The target was a YbjN domain-containing protein from Erythrobacteraceae.

Target sequence: MKYATTLAALAVLSLSAPAAAQEPITSISAGKPAELTVVMMNAGYTVELAEDGIGDPMIISELIGMPLRIYFYGCDEEDNSGCTSLQLSTGFDRRKPWSRGEALQISEQLRYAAVRLDEEGDPFISWDIYTGDGIPTTVFLASLDEFARTIQLTADIVFAEEEQAKK

Starting minibinder: MELKEYLRKHPSTFAEAAGSEEAYREFDREVAKIRAQGKKVEDYLLIYSPISGKFPRVLLIKYSDEDLLFIYQARLAQLKR

Predicted starting complex, target first:
């Protein structure tokens, strides 16, 4: 009797909770990092929902074995909420420094990505996505797929000389 | 609550909900990674993903109880399926 009552209560809670918690997330925005986290986890990405150096949300993940950081921008200065855009970013740390000329040559071969060099000459590619009040989840996930492709293309170009020299 | 307090005290919640040897092993690996990074396990919500087989992390102190509850309930319900 005692355990049967407990089981009935758990069964009712389980049925109610799964239905509410499993509604599809069809739109994402930089203003809702928890929803973005669930979207990425459900799509099979590794995710760490963290913060950057000034307290804005940040996601640490991985695309095709390469580190990915998703920075959040347009956030409230006081509480770091209400962010409006995302920046996908990956750096290439294991190659010789690039000149600005080399960075421009790579940039000319990429679509929807910016190339920059940090102070040490390490190249980064990035892609800014304005989300405003929300963009379709499928557009965001497609953008991750395209950025992974851009990472691969960049890696192929960056390491081509090193692979040739090893022969 | 104290939701943050509960989550800090129960970092293995999602491994237990998954109930598999794989989830327990991956939990132990994630704990080891966090400690190797010089971080505290109790600062994170550790969420088992049966799709990736890994433990995504959420920094507990940064995010609101509403955000944490959303992630917690969404994932826990998925694991009880």
């Amino acid at each position: 009797m005692k355990y049967a009552t407990t089981l009935a209560a758990l069964a009712v809670l389980s049925l109610s909770a799964p239905a509410a918690a499993q509604e599809p997330i069809t739109s994402i925005s930089a203003g809702k990092p928890a929803e973005l986290t669930v979207v990425m986890m459900n799509a099979g990405y590794t995710v760490e929902l963290a913060e950057d150096g000034i307290g804005d949300p940040m996601i640490i993940s991985e695309l095709i074995g390469m580190p990915l950081r998703i920075y959040f921008y347009g956030c409230d200065e006081e509480d770091n909420s209400g962010c409006t855009s995302l920046q996908l970013s990956t750096g290439f740390d294991r190659r010789k420094p690039w000149s600005r000329g080399e960075a421009l040559q790579i940039s000319e071969q990429l679509r929807y990505a910016a190339v920059r060099l940090d102070e040490e000459g390490d190249p980064f590619i990035s892609w800014d996505i304005y989300t405003g009040d929300g963009i379709p989840t499928t557009v965001f996930l497609a953008s991750l797929d395209e950025f992974a492709r851009t990472i691969q293309l960049t890696a192929d170009i960056v390491f081509a000389e090193e692979e040739q020299a090893k022969k | 609550m104290e939701l943050k307090e509960y989550l800090r005290k129960h970092p293995s919640t999602f491994a237990e909900a998954a109930g598999s040897e794989e989830a327990y092993r991956e939990f132990d690996r994630e704990v080891a990674k966090i400690r190797a990074q010089g971080k505290k396990v109790e600062d994170y919500l550790l969420i088992y993903s049966p799709i990736s087989g890994k433990f995504p992390r959420v920094l507990l102190i940064k995010y609101s109880d509403e955000d944490l509850l959303f992630i917690y309930q969404a994932r826990l319900a998925q694991l009880k399926r």

All structures and outcomes here were computed, and none was confirmed by experiment.

## Step 1: position 62

Consider glutamate in place of the binder's Lys62. Relative to the starting design, predicted affinity was sharply lowered, and the change was dropped. From its loop, the lysine had rested against the target's Glu51 and hydrogen-bonded to the backbone of Gly55. Glutamate cannot donate that bond and would bring negative charge to an acidic patch. This may explain the loss, though the variant had no reliable pose to inspect.

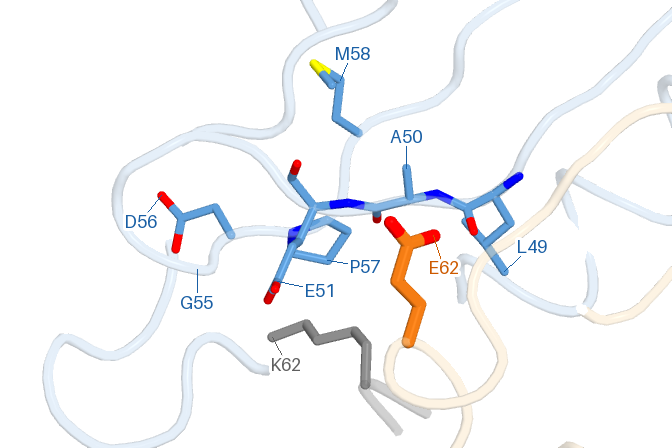
Glutamate (orange) in place of Lys62 (gray), laid onto the parent's pose near target residues (blue) including Glu51, Gly55 and Asp56. The close-ups each come from a single predicted structure, whose polar contacts are dashed; the text counts only contacts that most of the models share.

## Step 2: position 13

The binder was changed by serine in place of Thr13. Predicted binding was enhanced, and this design became the parent. The threonine, in the second helix, had made no consistent contact, and serine only grazed the target's Leu10. Elsewhere, the binder's Gln73 and Leu76 came to rest on the target's Ala17 and Ser14. Removing a methyl group perhaps let this stretch of the target settle closer.

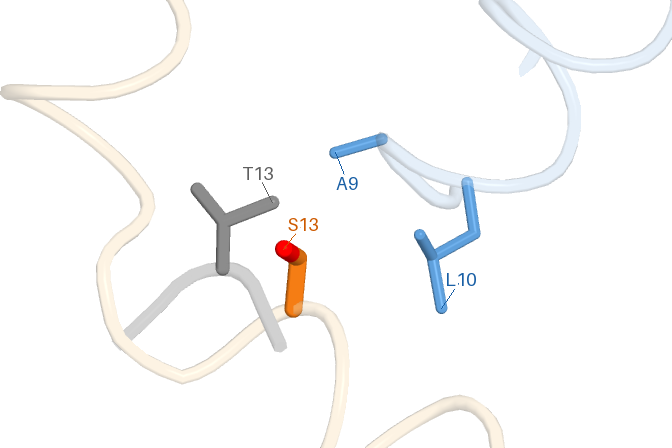
Serine in place of Thr13, with the target's Ala9 and Leu10.

## Step 3: positions 6 and 16

With phenylalanine in place of Tyr6 and serine in place of Glu16, the binder was predicted to bind far worse, and neither change was kept. Tyr6, in the first helix, had lain against the target's Ala9 and Leu13, while Glu16, in the second, had no regular partner. Phenylalanine keeps the ring but lacks the hydroxyl. With no trustworthy pose, the contacts could not explain so large a loss.

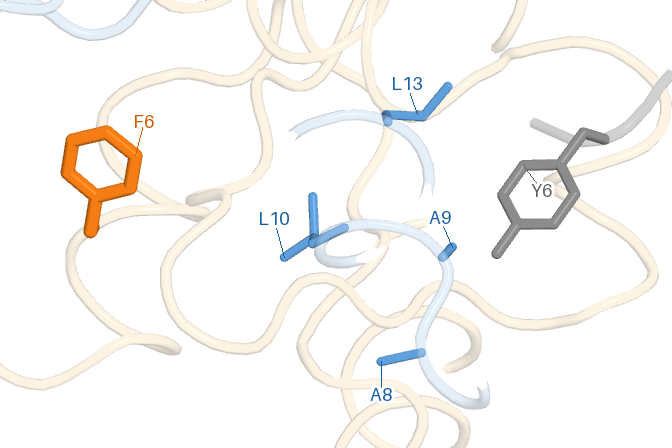
Phenylalanine in place of Tyr6, laid onto the parent's pose beside the target's Ala9, Leu10 and Leu13.

## Step 4: positions 16 and 56

After serine was put in place of both Glu16 and Pro56, predicted affinity was higher, and both changes entered the parent. Ser16 made no lasting contact. Ser56, in the second strand, kept proline's packing against the target's Met41 and Val47 and added a hydrogen bond to the Val47 backbone. Proline cannot donate such a bond and suits strands poorly, so this was a plausible source of the gain, though it was not tested alone. Ser16's presence here also cast suspicion on Phe6 in step 3.

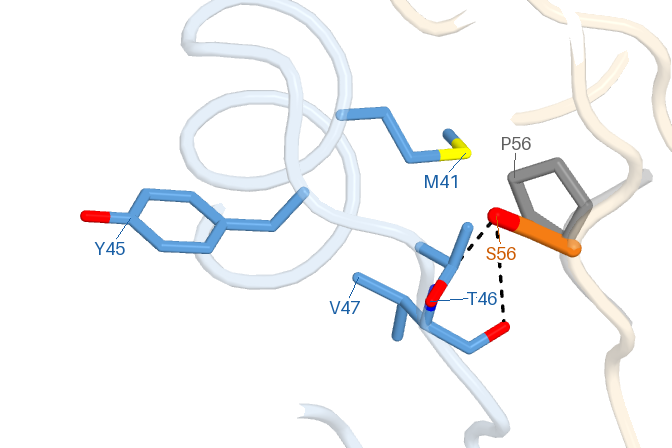
Serine in place of Pro56, with the target's Met41, Tyr45, Thr46 and Val47.

## Step 5: positions 56 and 78

Introduced together, glutamine in place of Ser56 and aspartate in place of Gln78 compromised predicted affinity, so the parent stood. Gln56 still lay against the target's Met41 and Val47, but its hydrogen bond went to the backbone of Tyr45 instead of Val47. Position 78, in the fourth helix, only brushed the target's Asn42 either way. The longer side chain at 56 may have fitted less well, but the new charge at 78 could also have contributed.

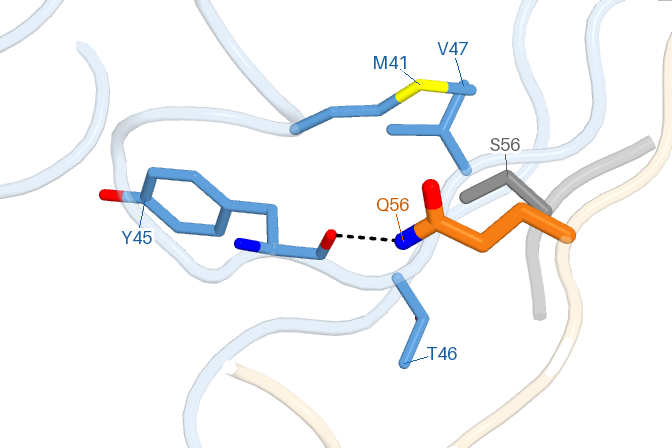
Glutamine in place of Ser56, with the target's Met41, Tyr45 and Val47.

## Step 6: positions 54 and 73

For leucine in place of Lys54 and glutamate in place of Gln73, the predicted direction of binding was downward, and both were discarded. Leucine leaned on the target's Thr46 from the second strand, as lysine had. In the fourth helix, Glu73 settled against the target's Ala17, where glutamine had skimmed Pro18 and Gln22. The contacts offered no clear cause, although both changes made the binder more negative opposite an acidic target.

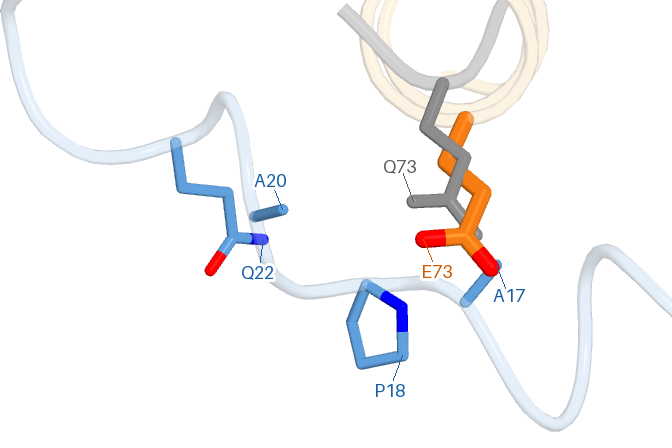
Glutamate in place of Gln73, with the target's Ala17, Pro18 and Gln22.

## Step 7: positions 63 and 73

Consider isoleucine in place of Tyr63 and lysine in place of Gln73. Predicted affinity was neither clearly raised nor lowered, and the parent was retained. From its loop, Tyr63 had covered the target's Pro33, Leu49 and Ala50 and hydrogen-bonded to the Ala50 backbone. Isoleucine only grazed Leu49, and Lys73 hardly reached the target's Ser16. The pose shifted, and the binder's Lys54, Leu59 and Lys62 lost contacts. Why these losses cost so little was unclear.

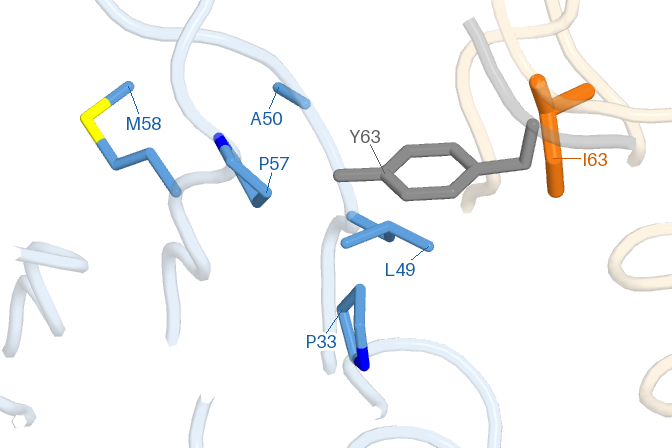
Isoleucine in place of Tyr63, with the target's Pro33, Leu49 and Ala50.

## Step 8: positions 74 and 78

The binder was changed by glycine in place of Ala74 and leucine in place of Gln78. Severe impairment of binding was predicted, with no dependable pose, and the pair was dropped. Both sat in the fourth helix, where Ala74 had pressed on the target's Val38 and Gln78 had just reached Asn42. Glycine removes the contacting methyl group and tends to loosen helices, making it the likelier, though unproven, cause.

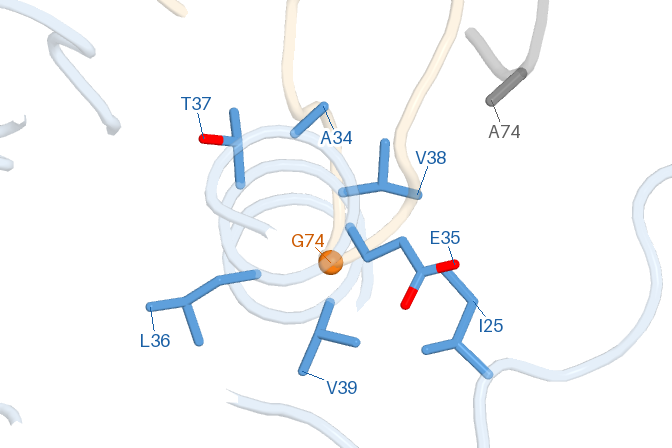
Glycine in place of Ala74, laid onto the parent's pose near the target's Ala34, Thr37 and Val38.

## Step 9: positions 55 and 63

With arginine in place of Phe55 and asparagine in place of Tyr63, the binder was expected to bind far worse, and the parent stayed. No convincing pose emerged. Phe55, in the second strand, had scarcely met the target's Thr46, though it may have supported the binder's own fold. Asparagine would offer little nonpolar surface to the target's Pro33 and Leu49, where tyrosine had lain. Either change could have been responsible.

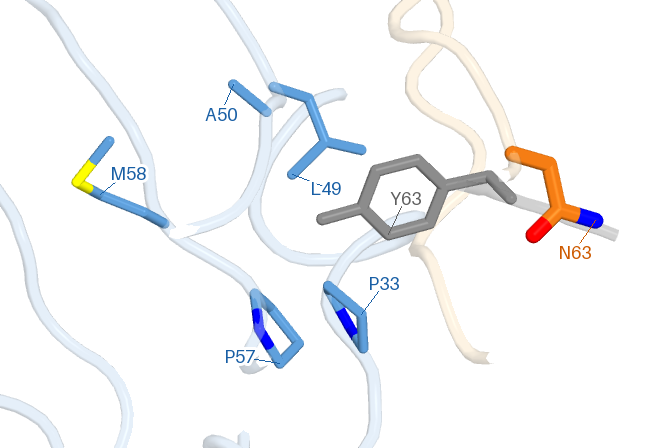
Asparagine in place of Tyr63, laid onto the parent's pose by the target's Pro33, Leu49 and Ala50.

## Step 10: position 59

After glutamine was put in place of Leu59, predicted affinity was lower, and leucine was kept. This second-strand position held its backbone hydrogen bonding with the target's Leu49 and its contact with Ala50, but no longer packed against Glu51. The binder's Lys62 gained a salt bridge to that glutamate without making up the difference. Leucine's nonpolar side chain therefore seemed to add something beyond the strand pairing.

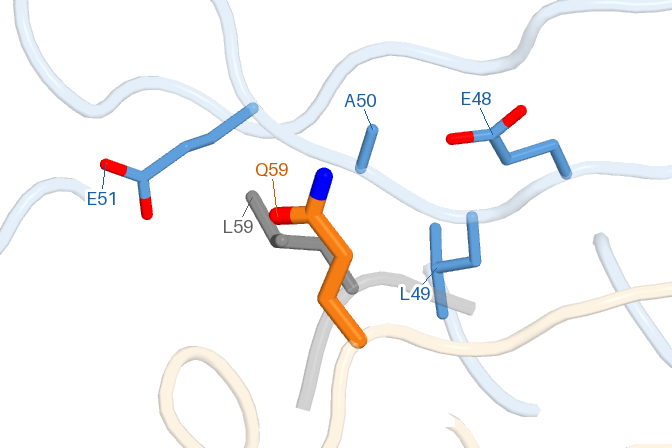
Glutamine in place of Leu59, with the target's Leu49, Ala50 and Glu51.

## Step 11: positions 56 and 63

Introduced together, tryptophan in place of Ser56 and aspartate in place of Tyr63 badly compromised predicted affinity, and neither was kept. There was no reliable pose. Tryptophan might have crowded the target's Met41 and Val47, where serine had fitted, while aspartate would put a charge beside the target's nonpolar Pro33 and Leu49. Their effects could not be separated.

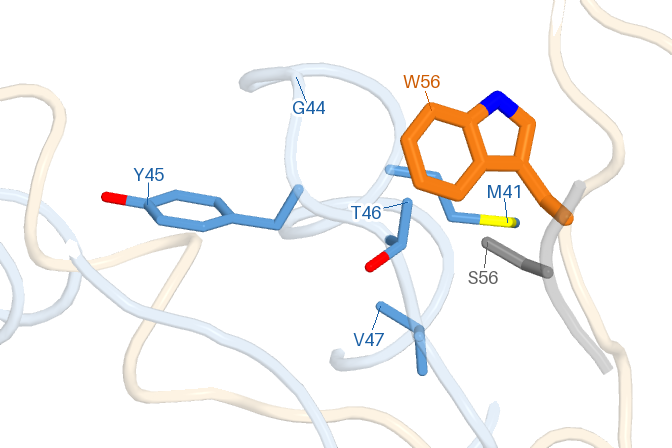
Tryptophan in place of Ser56, laid onto the parent's pose near the target's Met41, Tyr45 and Val47.

## Step 12: positions 56 and 63

For asparagine in place of Ser56 and glycine in place of Tyr63, predicted binding moved steeply downward, leaving the parent unchanged. The binder adopted a different pose. Asn56 still touched the target's Met41 and bonded to the Val47 backbone, but lost its packing on Val47, and Gly63 held no consistent contact. Alongside steps 7, 9 and 11, this suggested that position 63 needed nonpolar bulk, though it was never changed alone.

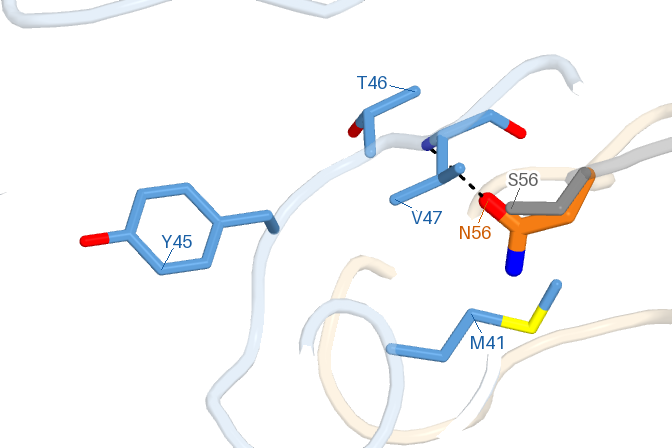
Asparagine in place of Ser56, with the old binder laid onto the new pose, beside the target's Met41 and Val47.

## Step 13: position 57

Consider glycine in place of Arg57. Predicted affinity was greatly lowered, no credible pose remained, and the change was rejected. Arg57 had paired its backbone with the target's Val47 and Leu49, while its side chain lay along Glu48 and formed a salt bridge with it. Glycine removes that side chain and makes a strand more flexible, so it probably disturbed the backbone pairing too.

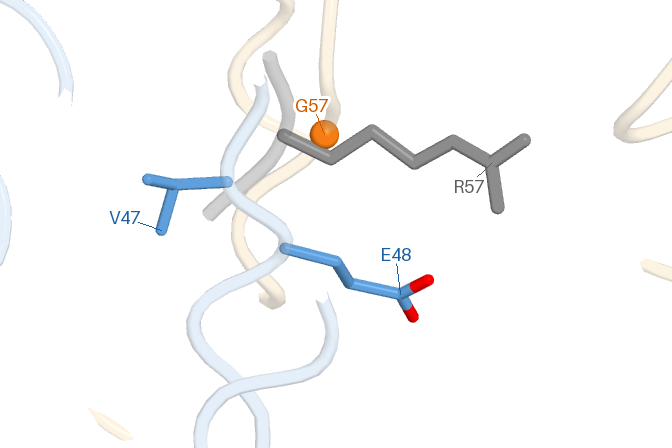
Glycine in place of Arg57, laid onto the parent's pose next to the target's Val47 and Glu48.

## Step 14: positions 67 and 75

The binder was changed by glutamate in place of Asp67 and glutamine in place of Arg75. Predicted binding was enhanced, and both passed into the new parent. In the fourth helix, Glu67 kept the contact with the target's Ala34, and Gln75 stayed on Met41 but gave up arginine's hydrogen bond to Asn42. The binder's Tyr6, Lys62 and Tyr72 gained packing on the target's Ala9, Pro57 and Leu13, respectively. Glutamate suits helices better than aspartate, which may have helped, but neither change could be credited alone.

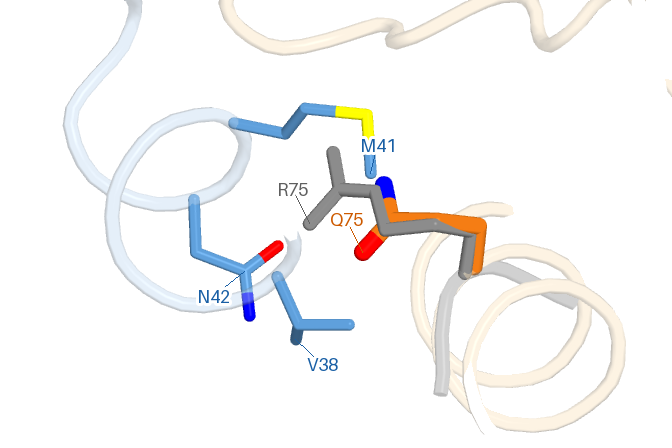
Glutamine in place of Arg75, with the target's Val38, Met41 and Asn42.

## Step 15: position 39

With glutamate in place of Lys39, the binder was predicted to bind about the same, and the change was not adopted. This loop lysine's salt bridge with the target's Glu48 gave way to neighbouring negative charges, while the binder's Gln78 gained a hydrogen bond to the target's Asn42. The bridge apparently mattered little, perhaps because a loop can adjust and water screens exposed charges.

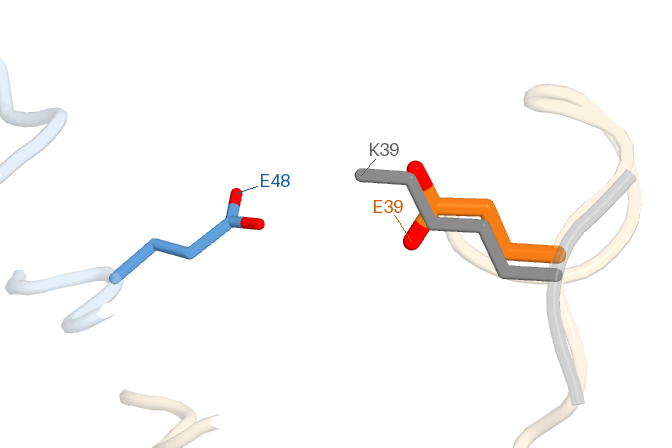
Glutamate in place of Lys39, with the target's Glu48.

## Step 16: positions 39 and 76

After arginine was put in place of Lys39 and tyrosine in place of Leu76, predicted affinity was far lower, and the parent stood. No pose could be trusted. Arginine preserved the positive charge that had faced the target's Glu48, at a position that had tolerated even charge reversal. Suspicion therefore fell on tyrosine, whose ring may have been too large where Leu76, in the fourth helix, had met the target's Leu10 and Ser14.

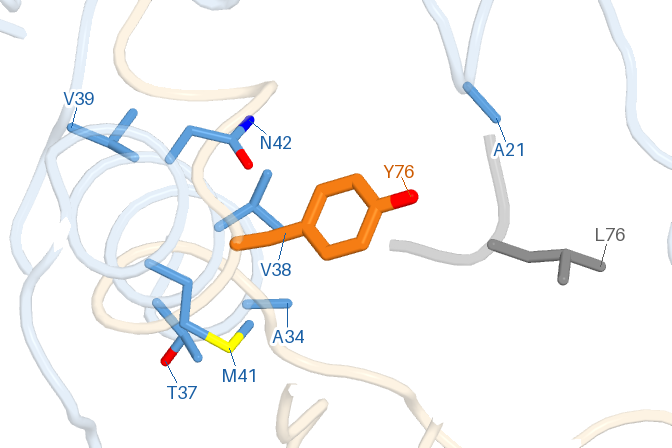
Tyrosine in place of Leu76, laid onto the parent's pose, with target residues including Ala21, Val38 and Met41.

## Step 17: position 13

Introduced into the binder, proline in place of Ser13 compromised predicted affinity, and serine was kept. Serine had rested on the target's Thr6, whereas proline only brushed Thr6 and Leu10. The binder's Gln73 also lost its hydrogen bond to the target's Leu13 backbone and its packing on Ala17. As in step 2, position 13 seemed to influence how this part of the target settled, with the smaller serine fitting better than threonine or proline.

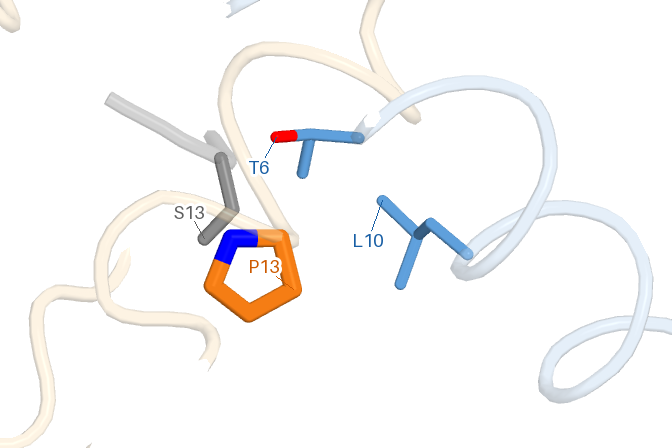
Proline in place of Ser13, with the target's Thr6 and Leu10.

## The final design

The best design came from step 14 and was predicted to bind far better than the start, with a confidently modelled interface. It carried serine in place of Thr13, Glu16 and Pro56, glutamate in place of Asp67, and glutamine in place of Arg75.

Final sequence: MELKEYLRKHPSSFASAAGSEEAYREFDREVAKIRAQGKKVEDYLLIYSPISGKFSRVLLIKYSDEELLFIYQAQLAQLKR

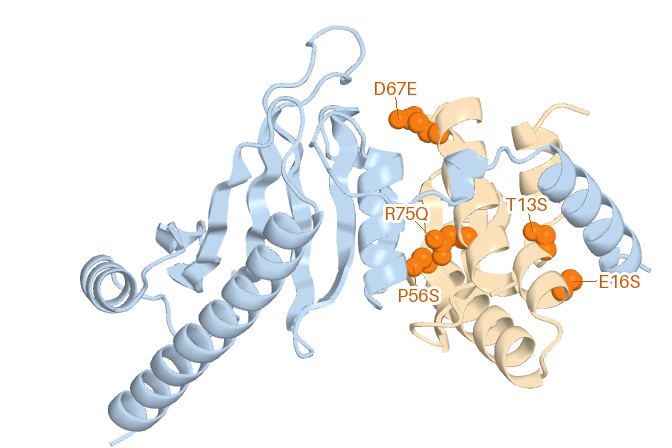
The final complex, with the target pale blue, the binder pale orange and the side chains that differ from the start as orange spheres.

The predictions favored a binder strand paired with the target's Val47 to Leu49. Along it, they preferred a small hydrogen-bonding residue at 56, arginine at 57 facing the target's Glu48, and nonpolar leucine at 59. In the following loop, they favored lysine at 62 by the target's Glu51 and a bulky hydrophobic residue at 63 over its Pro33 and Leu49.

The binder's fourth helix supplied the other main surface. Phe70 and Ile71, never varied, joined Ala74 around the target's Val38, while Tyr72 and Leu76 met its Leu10. Glu67 and Gln75 were favored as a pair. Nearby, the predictions preferred serine at the binder's position 13 and, less certainly, tyrosine at 6, whereas the charge at 39 mattered little.

Single changes argued against glutamate at 62, glycine at 57, glutamine at 59 and proline at 13. Paired changes argued more tentatively against larger residues at 56 or 76, small or short polar ones at 63, and glycine at 74.